The starting design is an 86-residue minibinder that lays its second strand along an exposed sheet edge of its target, a GNAT family N-acetyltransferase from Kribbella.

Target sequence: MHDGSPVGLIGYVDERPAAWCAVAPRTEYYAIVHSRALPIDEPDDESIWAINCLFVKSGYRGRGTTLPMVEAAVEYARGSGARMVEAYPVKAMPGDPGRGVLSTFLAAGFTVYGEERTTAKRNVVVRRSL

Starting design: MEIFSEEYRVPLSDNELLLVEPIFFPSKDPEERERAKRVIQELINEFLKNPDSEEAERRMREILEEFKDEGLKPAIRKVLAVFLDE

Co-folded model of the target and the binder:
């Protein structure tokens, strides 16, 4: 049994670390909950989890790794009691490194949230209810 | 409560397998644990801005010395291994 604070998921391909997905209650990500450029509603709600980072190591890109990592993060959050998973991808490439791209999250069943209130130039909020 | 105490195995499109491992930061010192979470995120963000930087790599290798809890260090090392070539 783990007795600790969750920080994320590591993805391995051929037994080598290939990907990182930071996922935890959104309340743990100070920059997100205090954002002025993104529509962050209910900033104290611990049942909302966020994917804060999605990174695939250079030699492992183009293998379809990002979508499974996002789906794993959603299942991890669901099993942890989350009612909602949020993420902040870039709308188009090239973009802010480590945020993931919108198309990956749409494929994973996320939808755009609050775009009319979004003043960030390159990112949007996406959500998936659990 | 135990959530994802085991690794996930996820098929990729080319008969490759993605193994997914959940990572927890344990510590008997909650303040050090919470600091570790913030510092590691900052290091990752710095790395992503300039991944060829020898300075960013050095900082990642040296950060373990800033923590006293020996139980915390293996978890941190696993996360950083994604970004370092070892």
């Amino acid at each position: 049994m783990h007795d600790g604070s969750p920080v994320g998921l590591i993805g391995y391909v051929d037994e080598r670390p290939a990907a990182w997905c930071a996922v935890a209650p959104r309340t743990e990500y100070y920059a997100i909950v205090h954002s002025r450029a993104l529509p962050i509603d209910e900033p104290d709600d611990e049942s909302i989890w966020a994917i804060n980072c999605l990174f695939v190591k250079s030699g492992y890109r183009g293998r379809g790794t990002t979508l499974p990592m996002v789906e794993a993060a959603v299942e991890y959050a669901r099993g942890s009691g989350a009612r909602m998973v949020e993420a902040y991808p870039v709308k188009a490439m090239p973009g802010d490194p480590g945020r993931g791209v919108l198309s990956t999250f749409l494929a994973a069943g996320f939808t755009v949230y609050g775009e009319e209130r979004t003043t960030a130039k390159r990112n949007v909020v996406v959500r998936r209810s659990l | 409560m135990e959530i994802f105490s085991e690794e996930y195995r996820v098929p990729l499109s080319d008969n490759e397998l993605l193994l997914v491992e959940p990572i927890f930061f344990p510590s008997k010192d909650p303040e050090e644990r919470e600091r570790a979470k913030r510092v590691i995120q900052e290091l990752i963000n710095e790395f992503l801005k300039n991944p060829d930087s020898e300075e960013a790599e050095r900082r990642m290798r040296e950060i373990l010395e800033e923590f006293k809890d020996e139980g915390l260090k293996p978890a941190i090392r696993k996360v950083l291994a994604v970004f370092l070539d070892e």

All structures and binding changes described here are computed predictions, not laboratory measurements.

Binder residues 19, 21, 23 and 25 form backbone hydrogen bonds with the target strand running from Ser5 to Tyr12. On one side of this shared sheet, binder Leu18 and Val20 meet a target helix. On the other, the binder's helices cover target Trp20 and Phe55. Each mutant is made from the best design so far, the incumbent, and compared with it.

The first mutant is I23L/F25W/Q41A/L84I. Binder Ile23 touches target Val7, Ile10 and Trp20, while Phe25 rests on target Val7, Gln41 hydrogen-bonds to target Asn52, and Leu84 grazes target Lys57. The result is a large predicted loss. Strand pairing survives, but Leu23 loses target Ile10 and Ala41 has no steady partner. Position 23 may prefer a β-branched side chain, which suits a strand, though no swap is isolated.

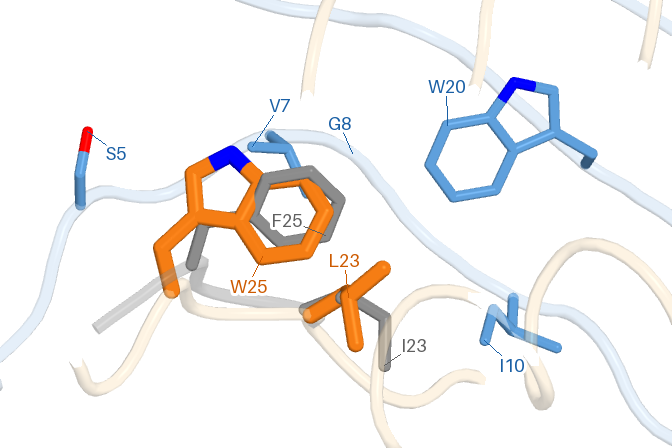
I23L and F25W near target Val7, Ile10 and Trp20, with old side chains in gray, new ones in orange and target residues in blue. Each close-up shows one of several predicted models, with close polar atoms joined by dashes; the text goes by what most predictions agree on, which may be fewer bonds.

In I3L/L17Y/F24G/F25P, Ile3 and Leu17 start with little or no contact, whereas Phe24 lies against target His2, Ser5, Pro6 and Tyr76, and Phe25 pairs with target Ser5. Binding is predicted to diminish sharply. Pro25 touches target Gly4 and Ser5 without the backbone bond. Proline has no amide hydrogen and glycine is very flexible, so together they probably fray the strand's end.

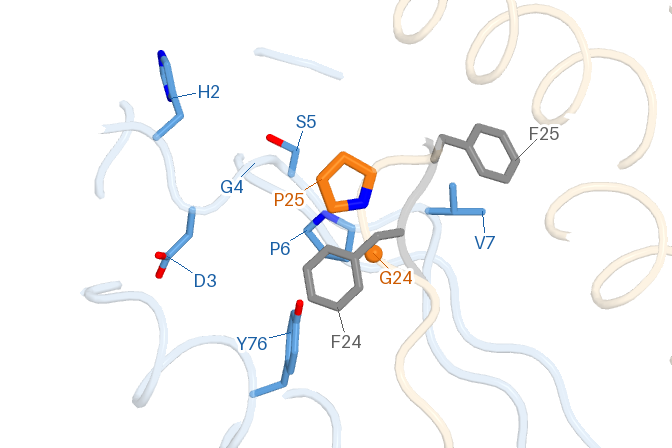
F24G and F25P beside target His2 through Val7 and Tyr76.

E16Q/F24M/P26N/L48Q changes Phe24 again, along with Glu16, salt-bridged to target Arg63; Pro26, skimming target Asp3 and Gly4; and Leu48, against target Phe55 and Pro97. This mutant is expected to be a weaker binder. Gln16 hydrogen-bonds to target Asp14 and Arg63, Met24 leaves target Tyr76, and Gln48 leaves target Phe55. Giving up a charge pair and some nonpolar cover may outweigh the new bonds.

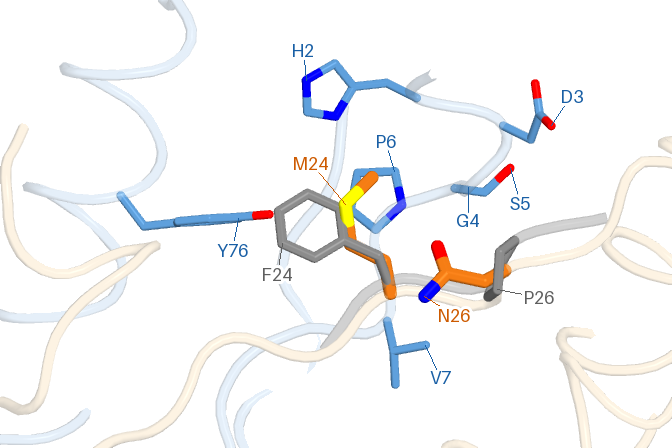
F24M and P26N with target Gly4, Ser5, Pro6 and Tyr76.

K37E/F83I alters two helices. Lys37 reaches target Ser5 and Val7 and forms a salt bridge with target Glu28, while Phe83 sits on target Trp20 and Phe55. A large predicted loss follows. Glu37 touches only target Tyr29, and Ile83 only target Phe55. Charge repulsion and reduced aromatic packing are both plausible causes.

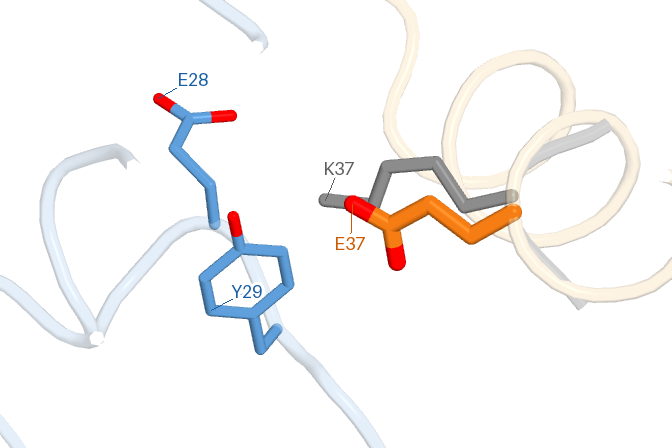
K37E with target Glu28 and Tyr29, the old binder laid onto the new pose.

R9V/P74E replaces two residues with no steady target contact, in the binder's first strand and third helix. It brings a predicted gain and becomes the incumbent. Neither new side chain engages the target, although binder Tyr8 now meets target Ala72 and binder Ala81 meets target Pro17. Valine may steady its strand, but the contacts offer no direct explanation.

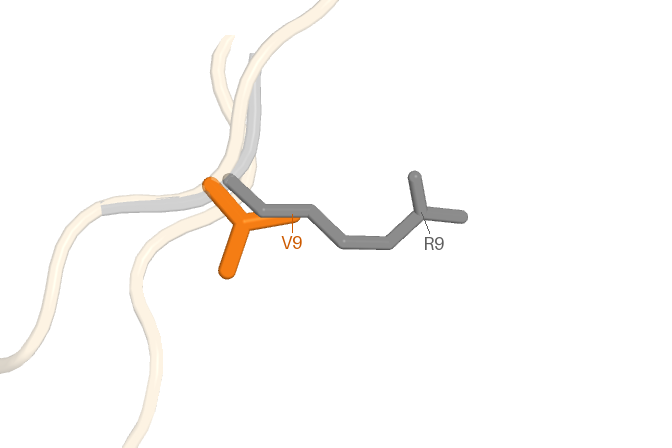
R9V, with no target residue close enough to be drawn.

On that background comes E21V/K37R. The Glu21 side chain hydrogen-bonds to target Tyr12, and Lys37 spans target Ser5, Val7 and Glu28. The pair is predicted to diminish binding. Val21 keeps the strand pairing but cannot make the side-chain bond, and Arg37 keeps the salt bridge but leaves target Val7. Either missing contact could be responsible.

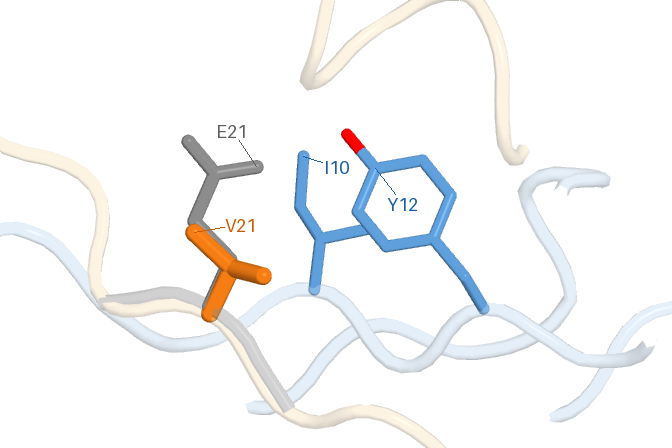
E21V beside target Ile10 and Tyr12.

L12P/K78L concerns glancing contacts: Leu12 near target Pro68 and its surroundings, and Lys78 near target Ile10 and Tyr12. The outcome is a predicted loss. Leu78 stays marginal, Pro12 has no steady contact, and binder Glu16 no longer lies against target Arg63. Proline may reshape the loop leading into the pairing strand.

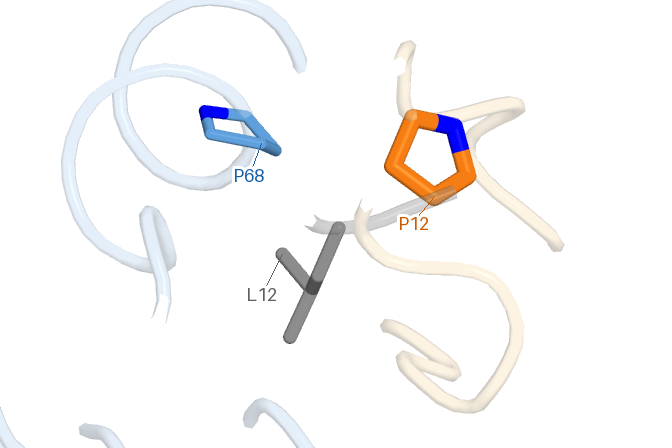
L12P near target Pro68, the old binder laid onto the new pose.

E16L/E21K/F24L/F83Q replaces residues whose target partners include, respectively, Arg63, Tyr12, Tyr76, and the Trp20 and Phe55 pair. A much weaker binder is expected. Leu16 forfeits the salt bridge, Lys21 loses the side-chain hydrogen bond, and Gln83 abandons the aromatic pair to bond with target Tyr12. Leu24 lies along target Gly4 to Pro6. The cost is probably spread over several sites.

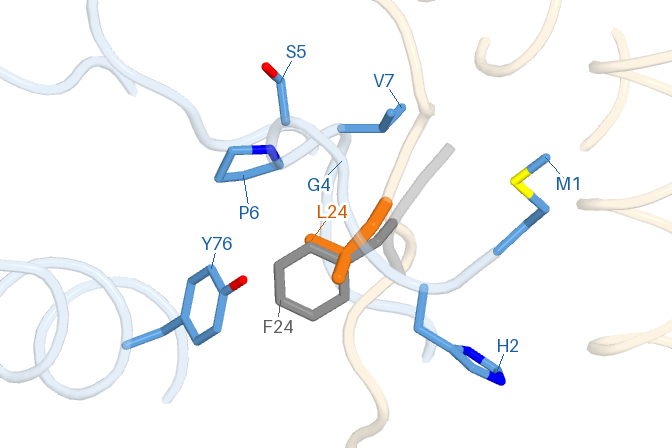
F24L with target Gly4, Ser5, Pro6 and Tyr76.

In S13A/L17V/L18Q/V79R, Ser13 and Leu17 are peripheral, Val79 touches target Trp20, and Leu18 nestles among target Gly11, Thr65, Pro68 and Met69. The predicted loss is large, and the pose shifts. Arg79 still reaches target Trp20, but Gln18 moves to target Tyr12 through Asp14 while Val17 takes over part of its former site. This suggests that the strand slips to avoid burying a polar group.

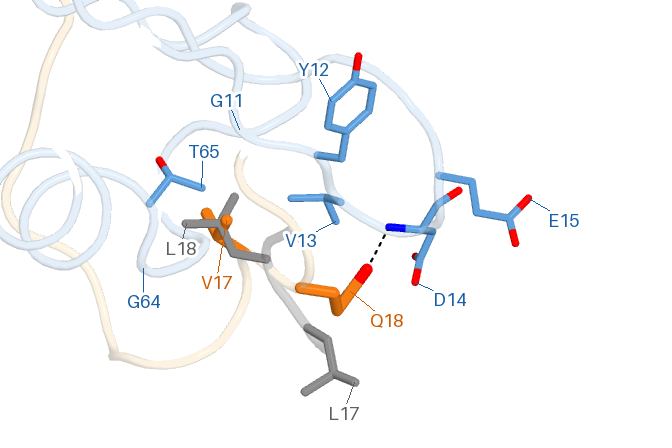
L18Q and L17V with target Gly11 through Glu15, Gly64 and Thr65.

V10D/E34L exchanges Val10, which rests on target Pro68, and Glu34, which lies near the like charge of target Glu28. Binding is predicted to diminish. In a shifted pose, Asp10 makes a backbone bond with target Gly62 and Leu34 has no steady partner. Any relief of repulsion seems too small to offset the lost nonpolar contact.

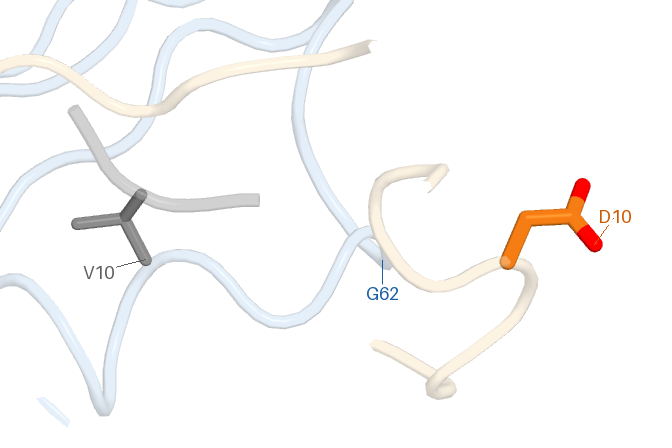
V10D with target Gly62, the old binder laid onto the new pose.

E21K/V82Y involves Glu21, bonded to target Tyr12, and Val82, fitted against target Ile10, Ala19, Trp20 and Phe55. This mutant is expected to be a far weaker binder. Tyr82 reaches out to target Pro17, Ala18 and Lys57 but leaves Ile10, and binder Phe47 parts from target Phe55. The larger ring may crowd its neighbors, while Lys21 again lacks the side-chain bond.

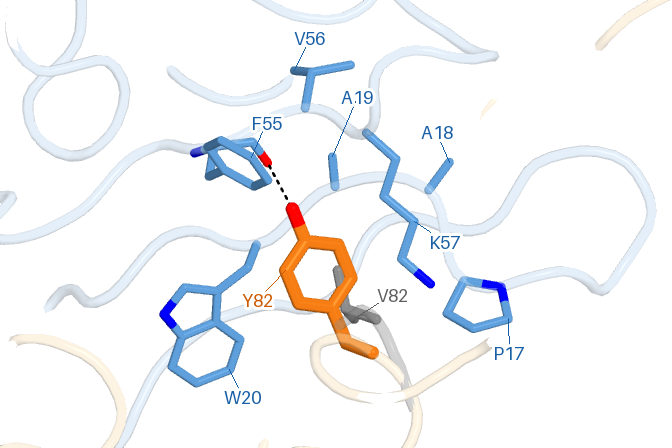
V82Y among target Pro17 through Trp20 and Phe55 through Lys57.

S13D/P22S/P26A/K37V changes the unengaged Ser13, Pro22 on target Tyr76, Pro26 near target Gly4, and Lys37 with its bridge to target Glu28. The combination gives a large predicted loss. The binder cannot be placed reliably, so there are no new contacts to explain it. Removing the salt bridge and two backbone-stiffening prolines may contribute.

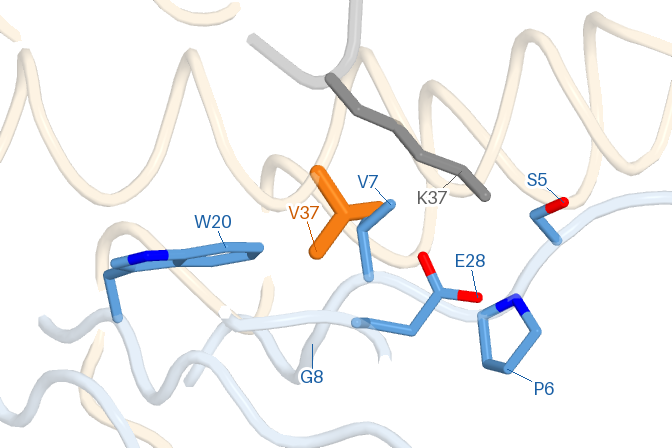
K37V near target Ser5, Val7 and Glu28, the mutant laid onto the earlier design's pose.

In I3R/Y8F, Ile3 has no steady partner and Tyr8 leans on target Ala72. Predicted binding is essentially unchanged, and the incumbent stays. Arg3 remains free and Phe8 keeps the same contact, suggesting that the tyrosine hydroxyl matters little.

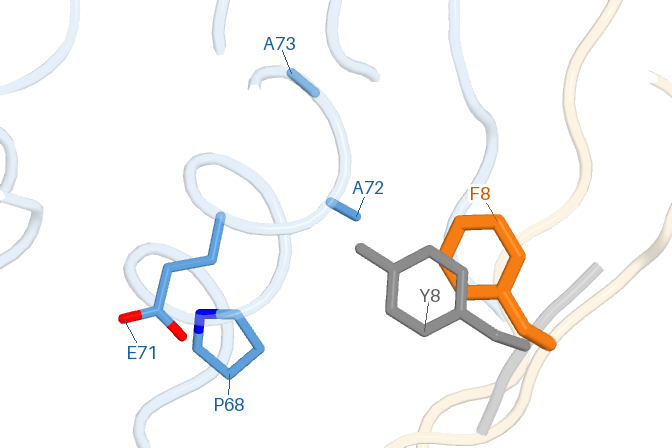
Y8F near target Pro68, Glu71 and Ala72.

L18H/L84E swaps Leu18, lodged between the target's strand and helix, and Leu84, whose backbone bonds to target Lys57. It is predicted to diminish binding greatly. Glu84 loses contact, and the pose shifts so that His18 lies by target Val13 and Asp14 while binder Leu17 fills the vacated site. The resemblance to L18Q supports a need for a nonpolar side chain here.

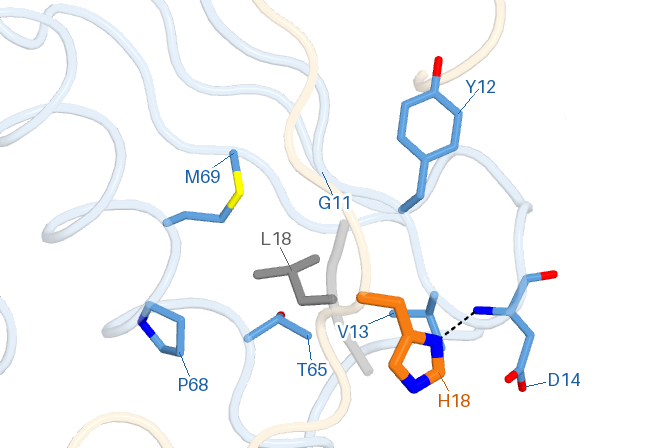
L18H with target Gly11 through Asp14, Thr65, Pro68 and Met69.

E34M/F83V returns to Glu34, near target Glu28, and Phe83, on target Trp20 and Phe55. A weaker binder is expected. Met34 settles against target Glu28 and binder Asp85 gains a salt bridge to target Lys57, but Val83 only brushes target Phe55. Valine is probably too short to cover the aromatic patch.

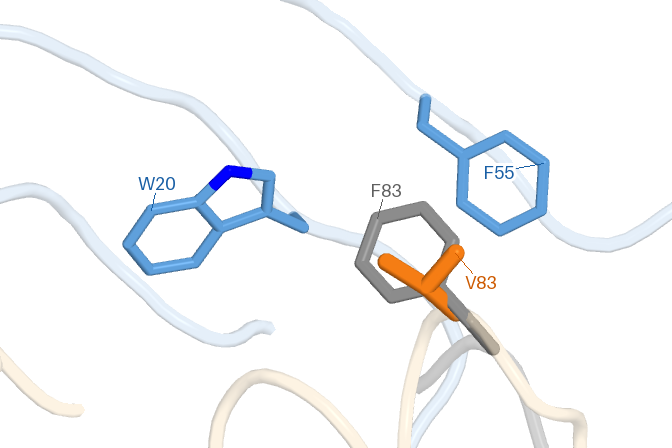
F83V beside target Trp20 and Phe55.

S5P/L19R/I23V/F24I alters the binder's unengaged Ser5 and three strand residues. Leu19 pairs with target Tyr12, Ile23 touches target Val7 and Ile10, and Phe24 meets target Ser5, Pro6 and Tyr76. The set is predicted to boost binding and becomes the incumbent. Arg19 keeps the backbone bond, lies along target Tyr12 and adds a salt bridge to target Glu15. Val23, still β-branched, retains its partners and also meets target Trp20, while binder Leu17 pairs with target Asp14. Ile24 gives up target Tyr76, so that contact appears dispensable. The new charge pair and longer strand pairing may explain the gain, though no single swap can be credited.

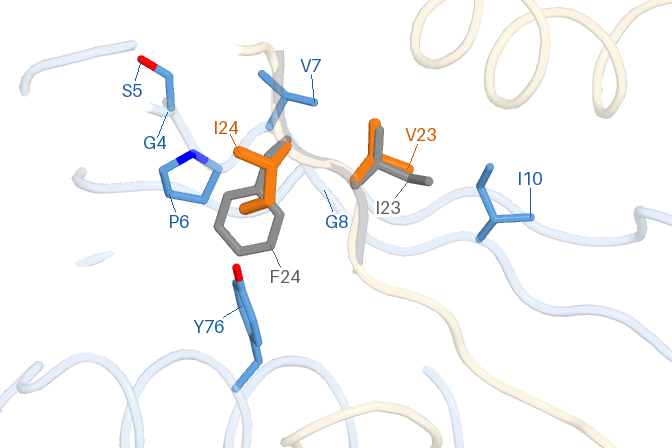
I23V and F24I with target Gly4 through Gly8, Ile10 and Tyr76.

V10N/E16R/L17I/F83H acts on this new incumbent, in which the old residues' target partners include, respectively, Pro68, Arg63, Asp14 and the aromatic pair. The result is a large predicted loss. Asn10 disengages, Arg16 loses the salt bridge, and Ile17 moves to target Gly11, Thr65 and Met69. His83 keeps both aromatic partners, though it is more polar than phenylalanine. Placing a positive charge near target Arg63 may help unsettle the strand.

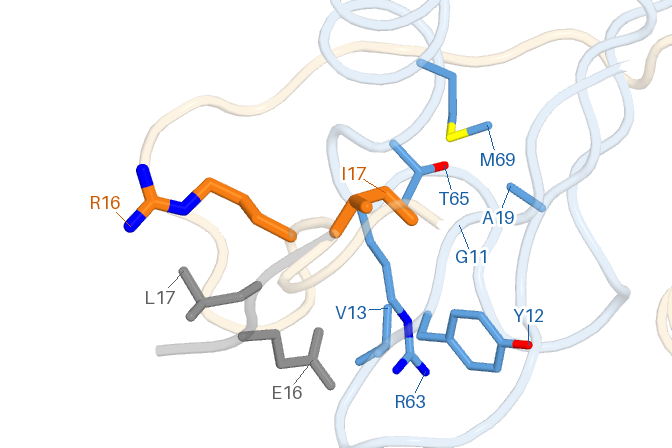
L17I and E16R near target Gly11, Arg63, Thr65 and Met69, the old binder laid onto the new pose.

In F4V/L12Q/E21Y/V82M, Phe4 starts on target Ala72, Glu75 and Tyr76, Leu12 on target Val13, Glu21 on target Tyr12, and Val82 beside target Trp20. Binding is predicted to diminish. Gln12 gains hydrogen bonds to target Arg63 and Thr65, but Val4 leaves the helix, Tyr21 lacks the side-chain bond, and Met82 loses target Ile10 and Phe55. The added polar contacts apparently do not repay these losses.

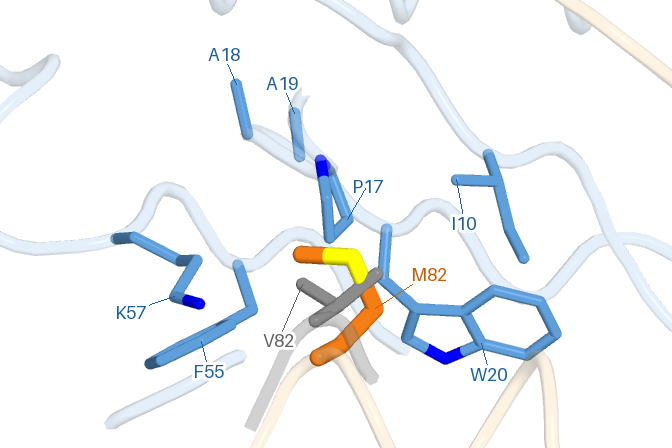
V82M with target Ile10, Pro17 through Trp20, Phe55 and Lys57.

The best design overall carries S5P/R9V/L19R/I23V/F24I/P74E. Its interface is confidently modelled, and it is expected to be a stronger binder than the starting design.

Final design: MEIFPEEYVVPLSDNELLRVEPVIFPSKDPEERERAKRVIQELINEFLKNPDSEEAERRMREILEEFKDEGLKEAIRKVLAVFLDE

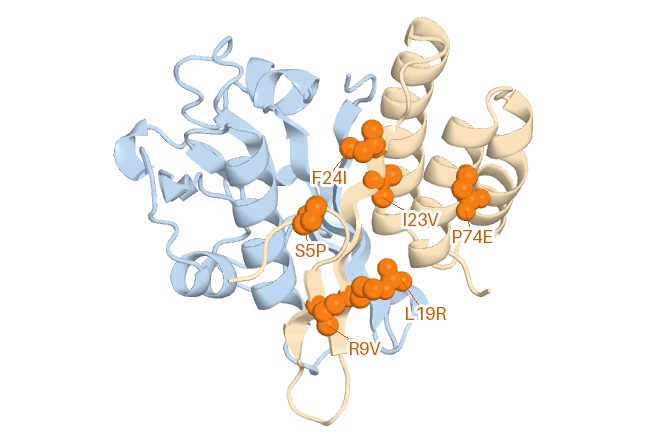
The final complex, with the target in pale blue, the binder in pale orange and side chains that differ from the start as orange spheres.

Against this target, the predictions favor a binder strand, residues 17 to 25, paired along the sheet edge from target Ser5 to Asp14. They favor nonpolar leucine at 18, arginine at 19 reaching target Glu15, glutamate at 21 bonding to target Tyr12, and a β-branched residue at 23. Position 24 need not be aromatic. Over target Trp20 and Phe55, they favor compact Val82 and aromatic Phe83, supported by binder Phe47 and Leu48, while binder Phe4, Val10 and either tyrosine or phenylalanine at 8 cover the target helix. At the rim, binder Glu16 complements target Arg63, and binder Lys37 complements target Glu28.

The swaps to avoid appear to be polar residues at 10 or 18, reversed charges at 16, 21 or 37, proline at 12 or 25, extra bulk at 82, and smaller or more polar residues at 83. Because every mutant combines swaps, these preferences are inferences, best supported where different substitutions disturb the same contact.